User: What surface does this nanobody cover on its target, a TonB-dependent receptor-like protein from Pontibacter?

Target: MKRLIFSLILAGCSLQAFAQQELIHPKEQQKQGMVPLPQPYIQINGQQIAQPSLALIKADNIESIDVLKDENATGKFGDKAKGGAILIKAKYTAEFSTMQDIYTLYRIPAAQQTLKVVINNKLVKDTNLILANLEQIEKVEVKKQDITAPVRWSLNDEEEFLHIIPKPQTKQ

Starting nanobody: DVQLVESGGGLVQPGGSLRLSCAASESIIKSNLMAWYRQGPGEQRELVAVIAPNGRSGYADSVKGRFTISRDNAKNMVYLLMSNLRPEDTAVYYCNRAPGGPWGQGTQVTVSS

Co-folded model of the target and the binder:
């Protein structure tokens, strides 16, 4: 129930935030006492992508979506698909750029290419899986972690992150 | 802060219909692939349906032809129209982006004769 969650957040923020937070946004740990839910495996045209990269895919490039679950997903993709699989087919004309292409286009200095990457306020675990339509990128900028925001990616308050900010998807 | 609110669950007879609703923040809905998940008794949470910002959708085989996911970007809503419901559709249904998180409380759907 939503009211139970509000109660737990208010009462448990001092203690349960320490026990659950560790260093990661508490909401991602599924506050209902369940084990963390596995995330779905996601691919575009057969290529696995980082889940936050979906925000950098222009919606008009999506031609179709297939969903697999249970043994259909894990039988095809293994344990990384235990949360299901989302198989996106993109239009033939879609052009995709990698993280290396983004570094080059935005003239990111080599010293900043070691920074952790955040897309649409979500930390990317493996930057090699970043795929984007460049036209969906509004801007790329380096920022320190905002310690007043509810989302924390690091214990180091001074740590800088490379942010890729998507454009809104304004049409269906 | 509450980012996702599911509603519309209830008790329904086999063959019946329900429409689930999901209210979510504008930043979640407009920029993301949205999904419905469900978790039945003693089961793991599973992906049921997804919808892209352009309206393209995909369904798990178990619900194809019976469930329809839709979105209303102006109202920041996602819906799941469930028809021809079966006892095995009994579950707590959760709305989220795909990949998901954070999670709401879900809405219970019970299909019983």
């Amino acid at each position: 129930m939503k009211r139970l969650i509000f109660s737990l957040i208010l009462a448990g923020c001092s203690l349960q935030a320490f026990a659950q937070q560790e260093l990661i946004h508490p909401k991602e740990q599924q506050k209902q006492g369940m084990v963390p839910l596995p995330q779905p495996y996601i691919q575009i045209n057969g290529q696995q992508i980082a889940q936050p990269s979906l925000a950098l895919i222009k919606a008009d490039n999506i031609e179709s979506i297939d969903v697999l679950k249970d043994e259909n997903a894990t039988g095809k993709f293994g344990d990384k698909a235990k949360g299901g699989a989302i198989l996106i087919k993109a239009k033939y004309t879609a052009e995709f750029s990698t993280m290396q292409d983004i570094y080059t286009l935005y003239r990111i200095p080599a010293a900043q290419q070691t920074l952790k990457v955040v897309i649409n306020n979500k930390l990317v675990k493996d930057t090699n899986l970043i795929l984007a339509n460049l036209e969906q990128i509004e801007k790329v900028e380096v920022k320190k972690q905002d310690i007043t925001a509810p989302v924390r990616w690091s214990l180091n308050d001074e740590e800088e992150f490379l942010h890729i900010i998507p454009k809104p998807q304004t049409k269906q | 802060d509450v980012q996702l609110v599911e509603s519309g669950g209830g008790l329904v007879q086999p063959g019946g219909s329900l429409r689930l609703s999901c209210a979510a923040s504008e930043s979640i809905i407009k920029s993301n692939l949205m999904a419905w998940y469900r978790q039945g008794p003693g089961e793991q949470r599973e992906l049921v349906a997804v919808i892209a910002p352009n309206g393209r959708s995909g369904y798990a085989d178990s619900v194809k032809g019976r469930f329809t996911i839709s979105r209303d970007n102006a109202k920041n809503m996602v819906y799941l129209l469930m028809s021809n419901l079966r006892p095995e559709d009994t579950a707590v249904y959760y709305c989220n982006r795909a990949p998901g998180g954070p999670w709401g409380q879900g809405t219970q759907v019970t299909v019983s004769s």

Advisor: It covers a largely hydrophobic patch formed by the target's Leu54, Ile62, Ile65, Val67 and Ile86, with Leu37 and Lys69 meeting the nanobody's framework. Numbering is sequential along each chain. Every structure and binding outcome here is computed rather than measured. Each variant is compared with the reference, the best design so far.

User: Does G58R, in CDR2, make the nanobody bind better?

Advisor: No, predicted binding is far worse. The binder's Gly58 only grazes the target's Ile65 and Val67, and with arginine there is no reliable pose. A long side chain may not fit so near that strand. The starting design remains the reference.

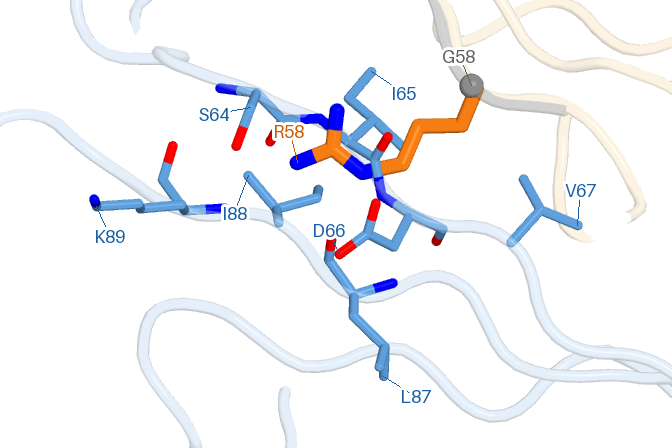
G58R laid onto the earlier pose near target Ile65, Asp66 and Val67, with the old side chain gray, the new one orange and target residues blue. Throughout, dashed lines are the polar contacts of just the one model drawn; only those that persist from model to model count as bonds in the text.

User: Suppose R56I were present in CDR2. Would this be a poorer binder?

Advisor: No, it is predicted to be a far better one. The binder's Arg56 packs against target Ile62 and Glu63 and hydrogen-bonds to the Glu63 backbone. Isoleucine gives up that bond but extends the packing to Ser64 and Ile65, so a branched hydrophobic group seems to suit this strand. R56I joins the reference.

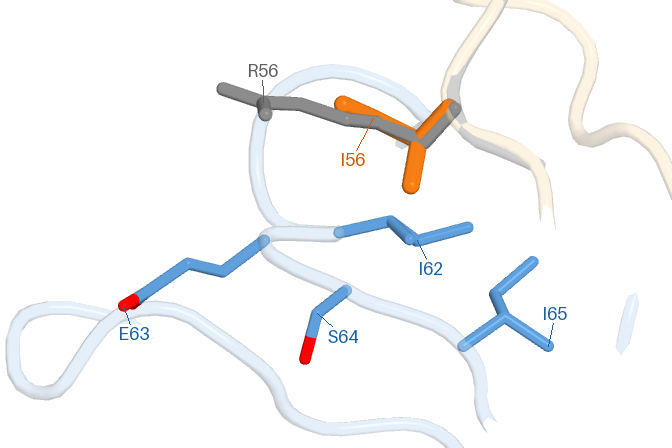
R56I beside target Ile62, Glu63, Ser64 and Ile65.

User: Does G58L help the nanobody stick to the target?

Advisor: No, it makes predicted binding much worse, and Gly58 stays. Glycine's light touch on target Ile65 and Val67 gives way to a complex that cannot be placed with confidence. Leucine is uncharged, which suggests a problem of space or backbone shape.

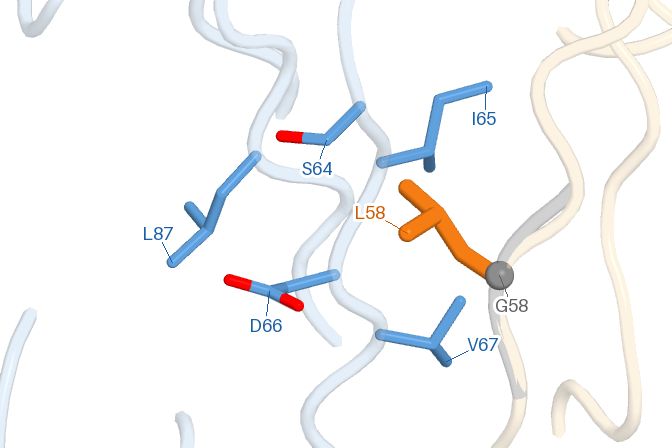
G58L laid onto the earlier pose near target Ile65, Asp66 and Val67.

User: In the model, does I56K tighten or loosen the complex?

Advisor: Neither; the modelled complex is about as tight. Lysine keeps isoleucine's packing against target Ile62 and Glu63 but loses Ser64 and Ile65. Its positive charge near Glu63 might compensate, though arginine is also positive and fares poorly, so the contacts leave this partly unexplained. Ile56 stays.

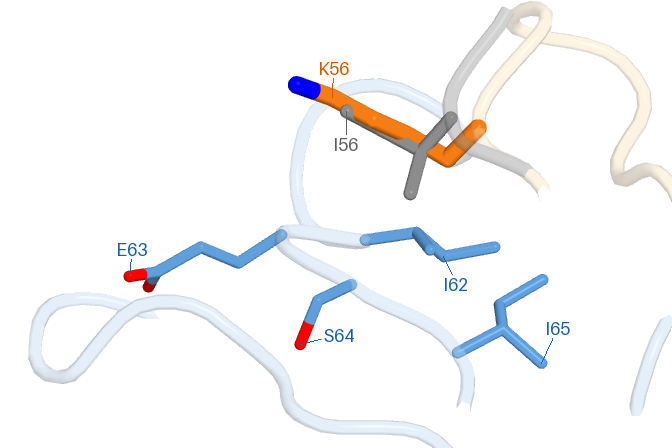
I56K beside target Ile62, Glu63, Ser64 and Ile65.

User: Does I56E improve binding?

Advisor: No, it is predicted to bind worse, so the reference keeps Ile56. Like lysine, glutamate retains target Ile62 and Glu63 while losing Ser64 and Ile65, and here the pose shifts. A negative charge beside Glu63 may be the difference.

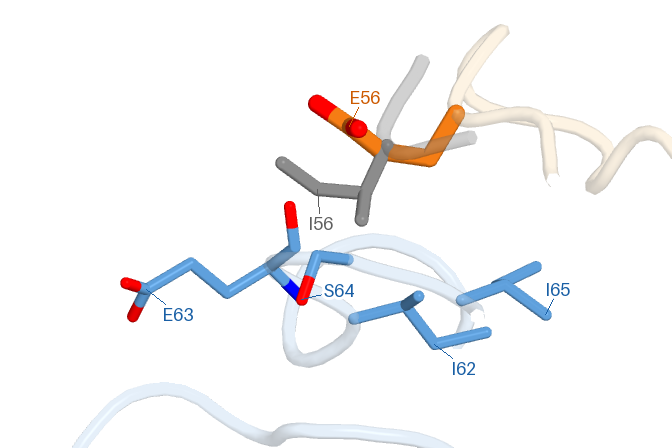
I56E beside target Ile62, Glu63, Ser64 and Ile65.

User: Suppose CDR3 carried A98L. Would binding weaken?

Advisor: No, it is expected to strengthen. The binder's Ala98 scarcely reaches target Leu54 and Ile86, whereas leucine rests against Ile86, plausibly covering more hydrophobic surface. Next door, the binder's Pro99 trades contact with target Gln39 for Lys122. A98L is carried forward.

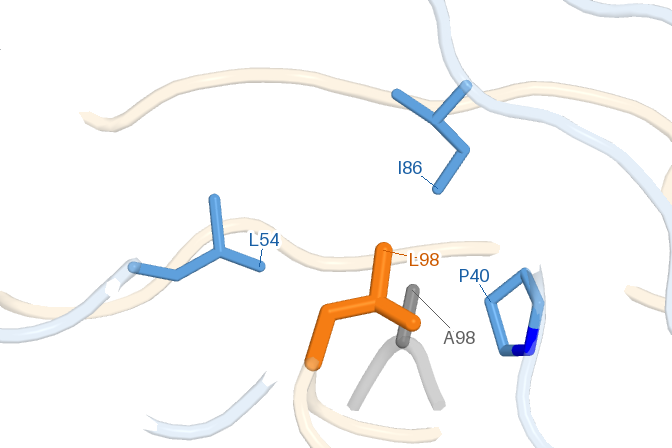
A98L with target Pro40, Leu54 and Ile86.

User: Does L33F, in CDR1, make the nanobody stick better?

Advisor: Yes, it improves predicted binding. In the reference, the binder's Leu33 packs against target Leu54. Phenylalanine adds Ile62, Ile65 and Ile88, and its broad ring probably fills this hydrophobic hollow more completely. The binder's Ser31 also gains a hydrogen bond to the target's Gln169 backbone, while its Asn54 loses one to the Ile62 backbone. The reference now includes L33F.

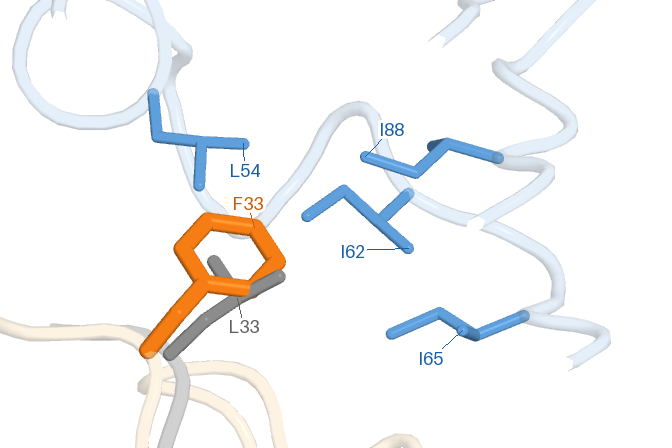
L33F among target Leu54, Ile62, Ile65 and Ile88.

User: Does G101Q, in CDR3, tighten or loosen the modelled complex?

Advisor: Neither; predicted binding is about the same. The binder's Gly101 just brushes target Lys122, and glutamine finds no lasting partner, although the pose shifts. This position seems to contribute little, and the reference is unchanged.

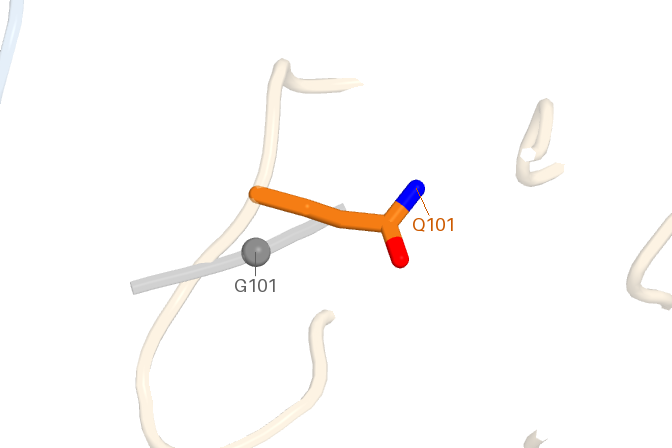
G101Q, with no target residue close enough to be drawn.

User: Is binding any better with P53I in CDR2?

Advisor: No, it is predicted to be far worse. The binder's Pro53 lies against target Ala59 and Gln169. Isoleucine keeps only Gln169, and the hydrogen bond from binder Ser31 to that residue disappears. Proline's rigid ring may hold the loop in a shape that fits. Pro53 stays.

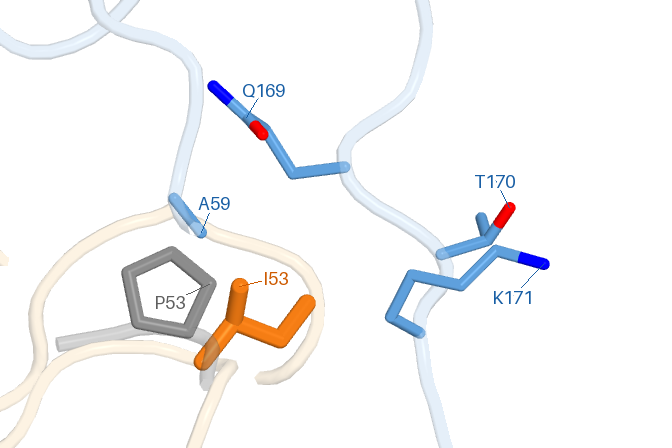
P53I near target Ala59, Gln169, Thr170 and Lys171.

User: Suppose F33P were present. Would the nanobody be a poorer binder?

Advisor: Yes, a much poorer one in the model. The binder's Phe33 contacts target Leu54, Ile62, Ile65 and Ile88, while proline makes no steady contact, and the bond from binder Ser31 to Gln169 is lost. Proline probably leaves the hollow empty and may distort CDR1. The reference keeps Phe33.

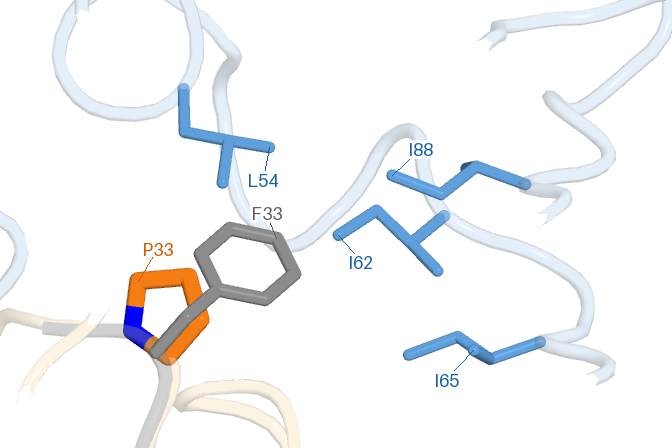
F33P with target Leu54, Ile62, Ile65 and Ile88.

User: With Leu98 and Phe33 now in the binder, does I56K help it stick?

Advisor: No, predicted binding stays roughly where it is. Lysine again keeps target Ile62 and Glu63 but drops Ser64 and Ile65. The binder's Ala52 now packs against Ile62, and its Asn54 regains the hydrogen bond to that backbone, perhaps offsetting the loss. Ile56 remains.

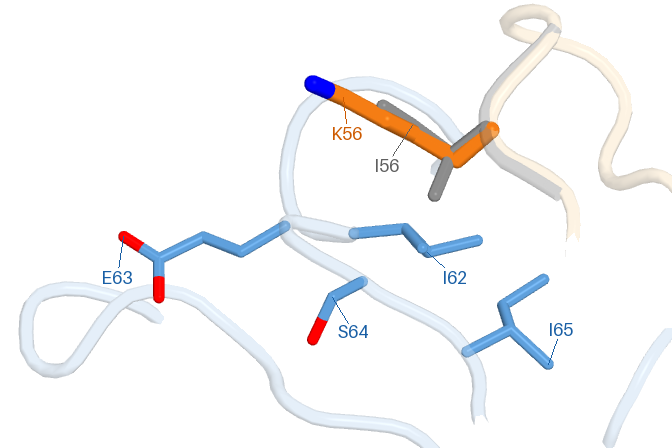
I56K in the updated reference, beside target Ile62, Glu63, Ser64 and Ile65.

User: In the model, does L98P tighten or loosen the complex?

Advisor: It loosens the modelled complex, so Leu98 stays. In this reference, leucine only skims target Pro40, Leu54 and Ile86. Proline packs against Leu54, but the binder's Ser62 loses its hydrogen bond to target Lys69. Local packing does not explain the decline; proline may constrain CDR3 unfavorably.

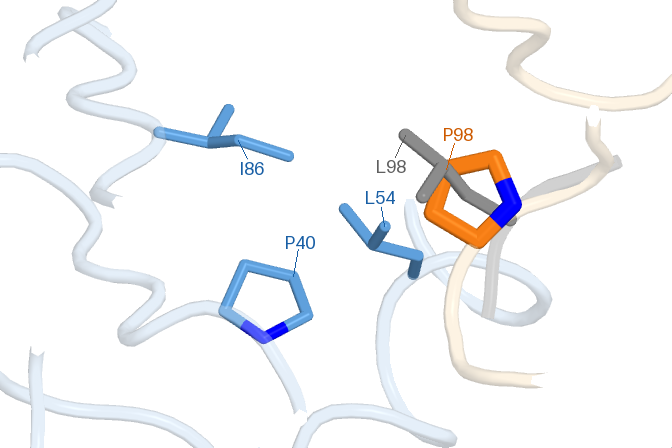
L98P with target Pro40, Leu54 and Ile86.

User: Does F33W make it bind better?

Advisor: No, predicted binding stays about the same. Tryptophan keeps phenylalanine's contacts with target Leu54, Ile62, Ile65 and Ile88 and adds a hydrogen bond to the Leu54 backbone. The hollow appears to accept either aromatic ring, with no net gain from the bond. Phe33 is retained.

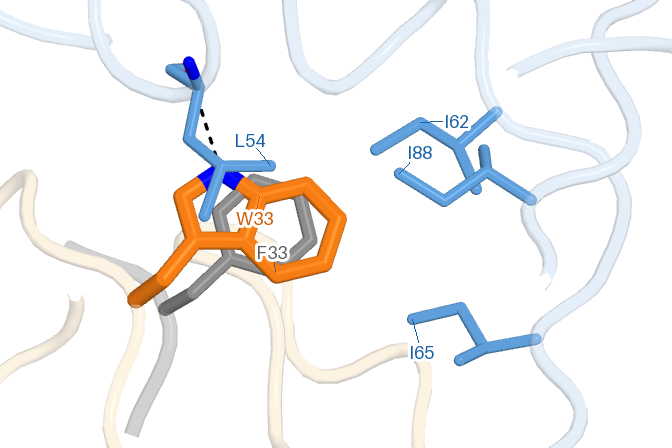
F33W among target Leu54, Ile62, Ile65 and Ile88.

User: Suppose G58E were present. Would binding suffer?

Advisor: Yes, it is predicted to suffer badly, and Gly58 stays. Where glycine hardly meets target Ile65 and Val67, glutamate presses against both and against Asp66, bringing like charges together. Repulsion may contribute, but arginine and leucine also fare badly, so the likelier common cause is limited room or a backbone that needs glycine.

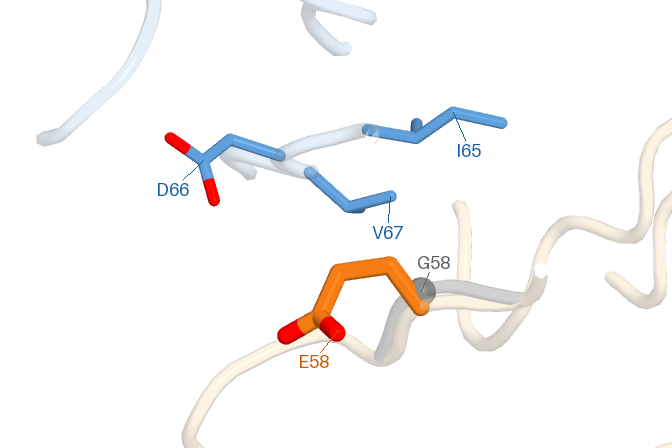
G58E near target Ile65, Asp66 and Val67, with the old binder laid onto the new pose.

User: Does S57G, in CDR2, make the nanobody stick better?

Advisor: No, computed binding is essentially unchanged. Serine and glycine both make only glancing contact with target Ile65, suggesting that the serine side chain adds little. The reference keeps Ser57.

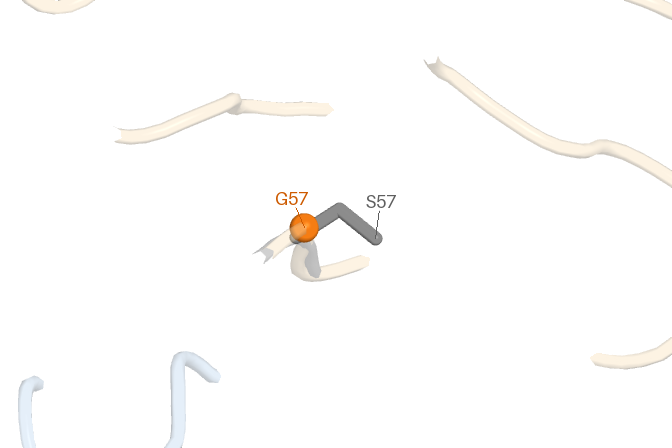
S57G, with no target residue close enough to be drawn.

User: Which design is best overall?

Advisor: The one carrying R56I, A98L and L33F. It is predicted to bind far better than the starting design, with a confidently modelled interface.

Final nanobody: DVQLVESGGGLVQPGGSLRLSCAASESIIKSNFMAWYRQGPGEQRELVAVIAPNGISGYADSVKGRFTISRDNAKNMVYLLMSNLRPEDTAVYYCNRLPGGPWGQGTQVTVSS

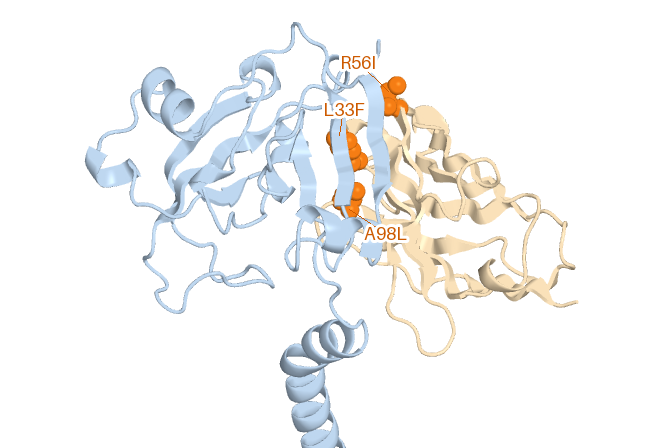
The final complex, with the target pale blue, the binder pale orange and side chains that differ from the start as orange spheres.

User: What does this target want from a binder?

Advisor: The predictions favor hydrophobic coverage of its central patch. Binder position 33 does best with phenylalanine or tryptophan against target Leu54, Ile62, Ile65 and Ile88. Position 56 favors isoleucine along the stretch from Ile62 to Ile65, with lysine about equal, and position 98 favors leucine near Ile86.

Other contacts persist from start to finish, though no replacement tests them. The binder's Leu47 and Val50 cover target Val67 and Ile86, its Arg45 and Trp103 meet Leu37, and its Glu46 forms a salt bridge with Lys69.

Binder positions 57 and 101 tolerate the replacements tried. The predictions favor keeping Gly58 and Pro53, and avoiding arginine or glutamate at 56, proline at 33 or 98, and bulky side chains at 58, whatever their charge.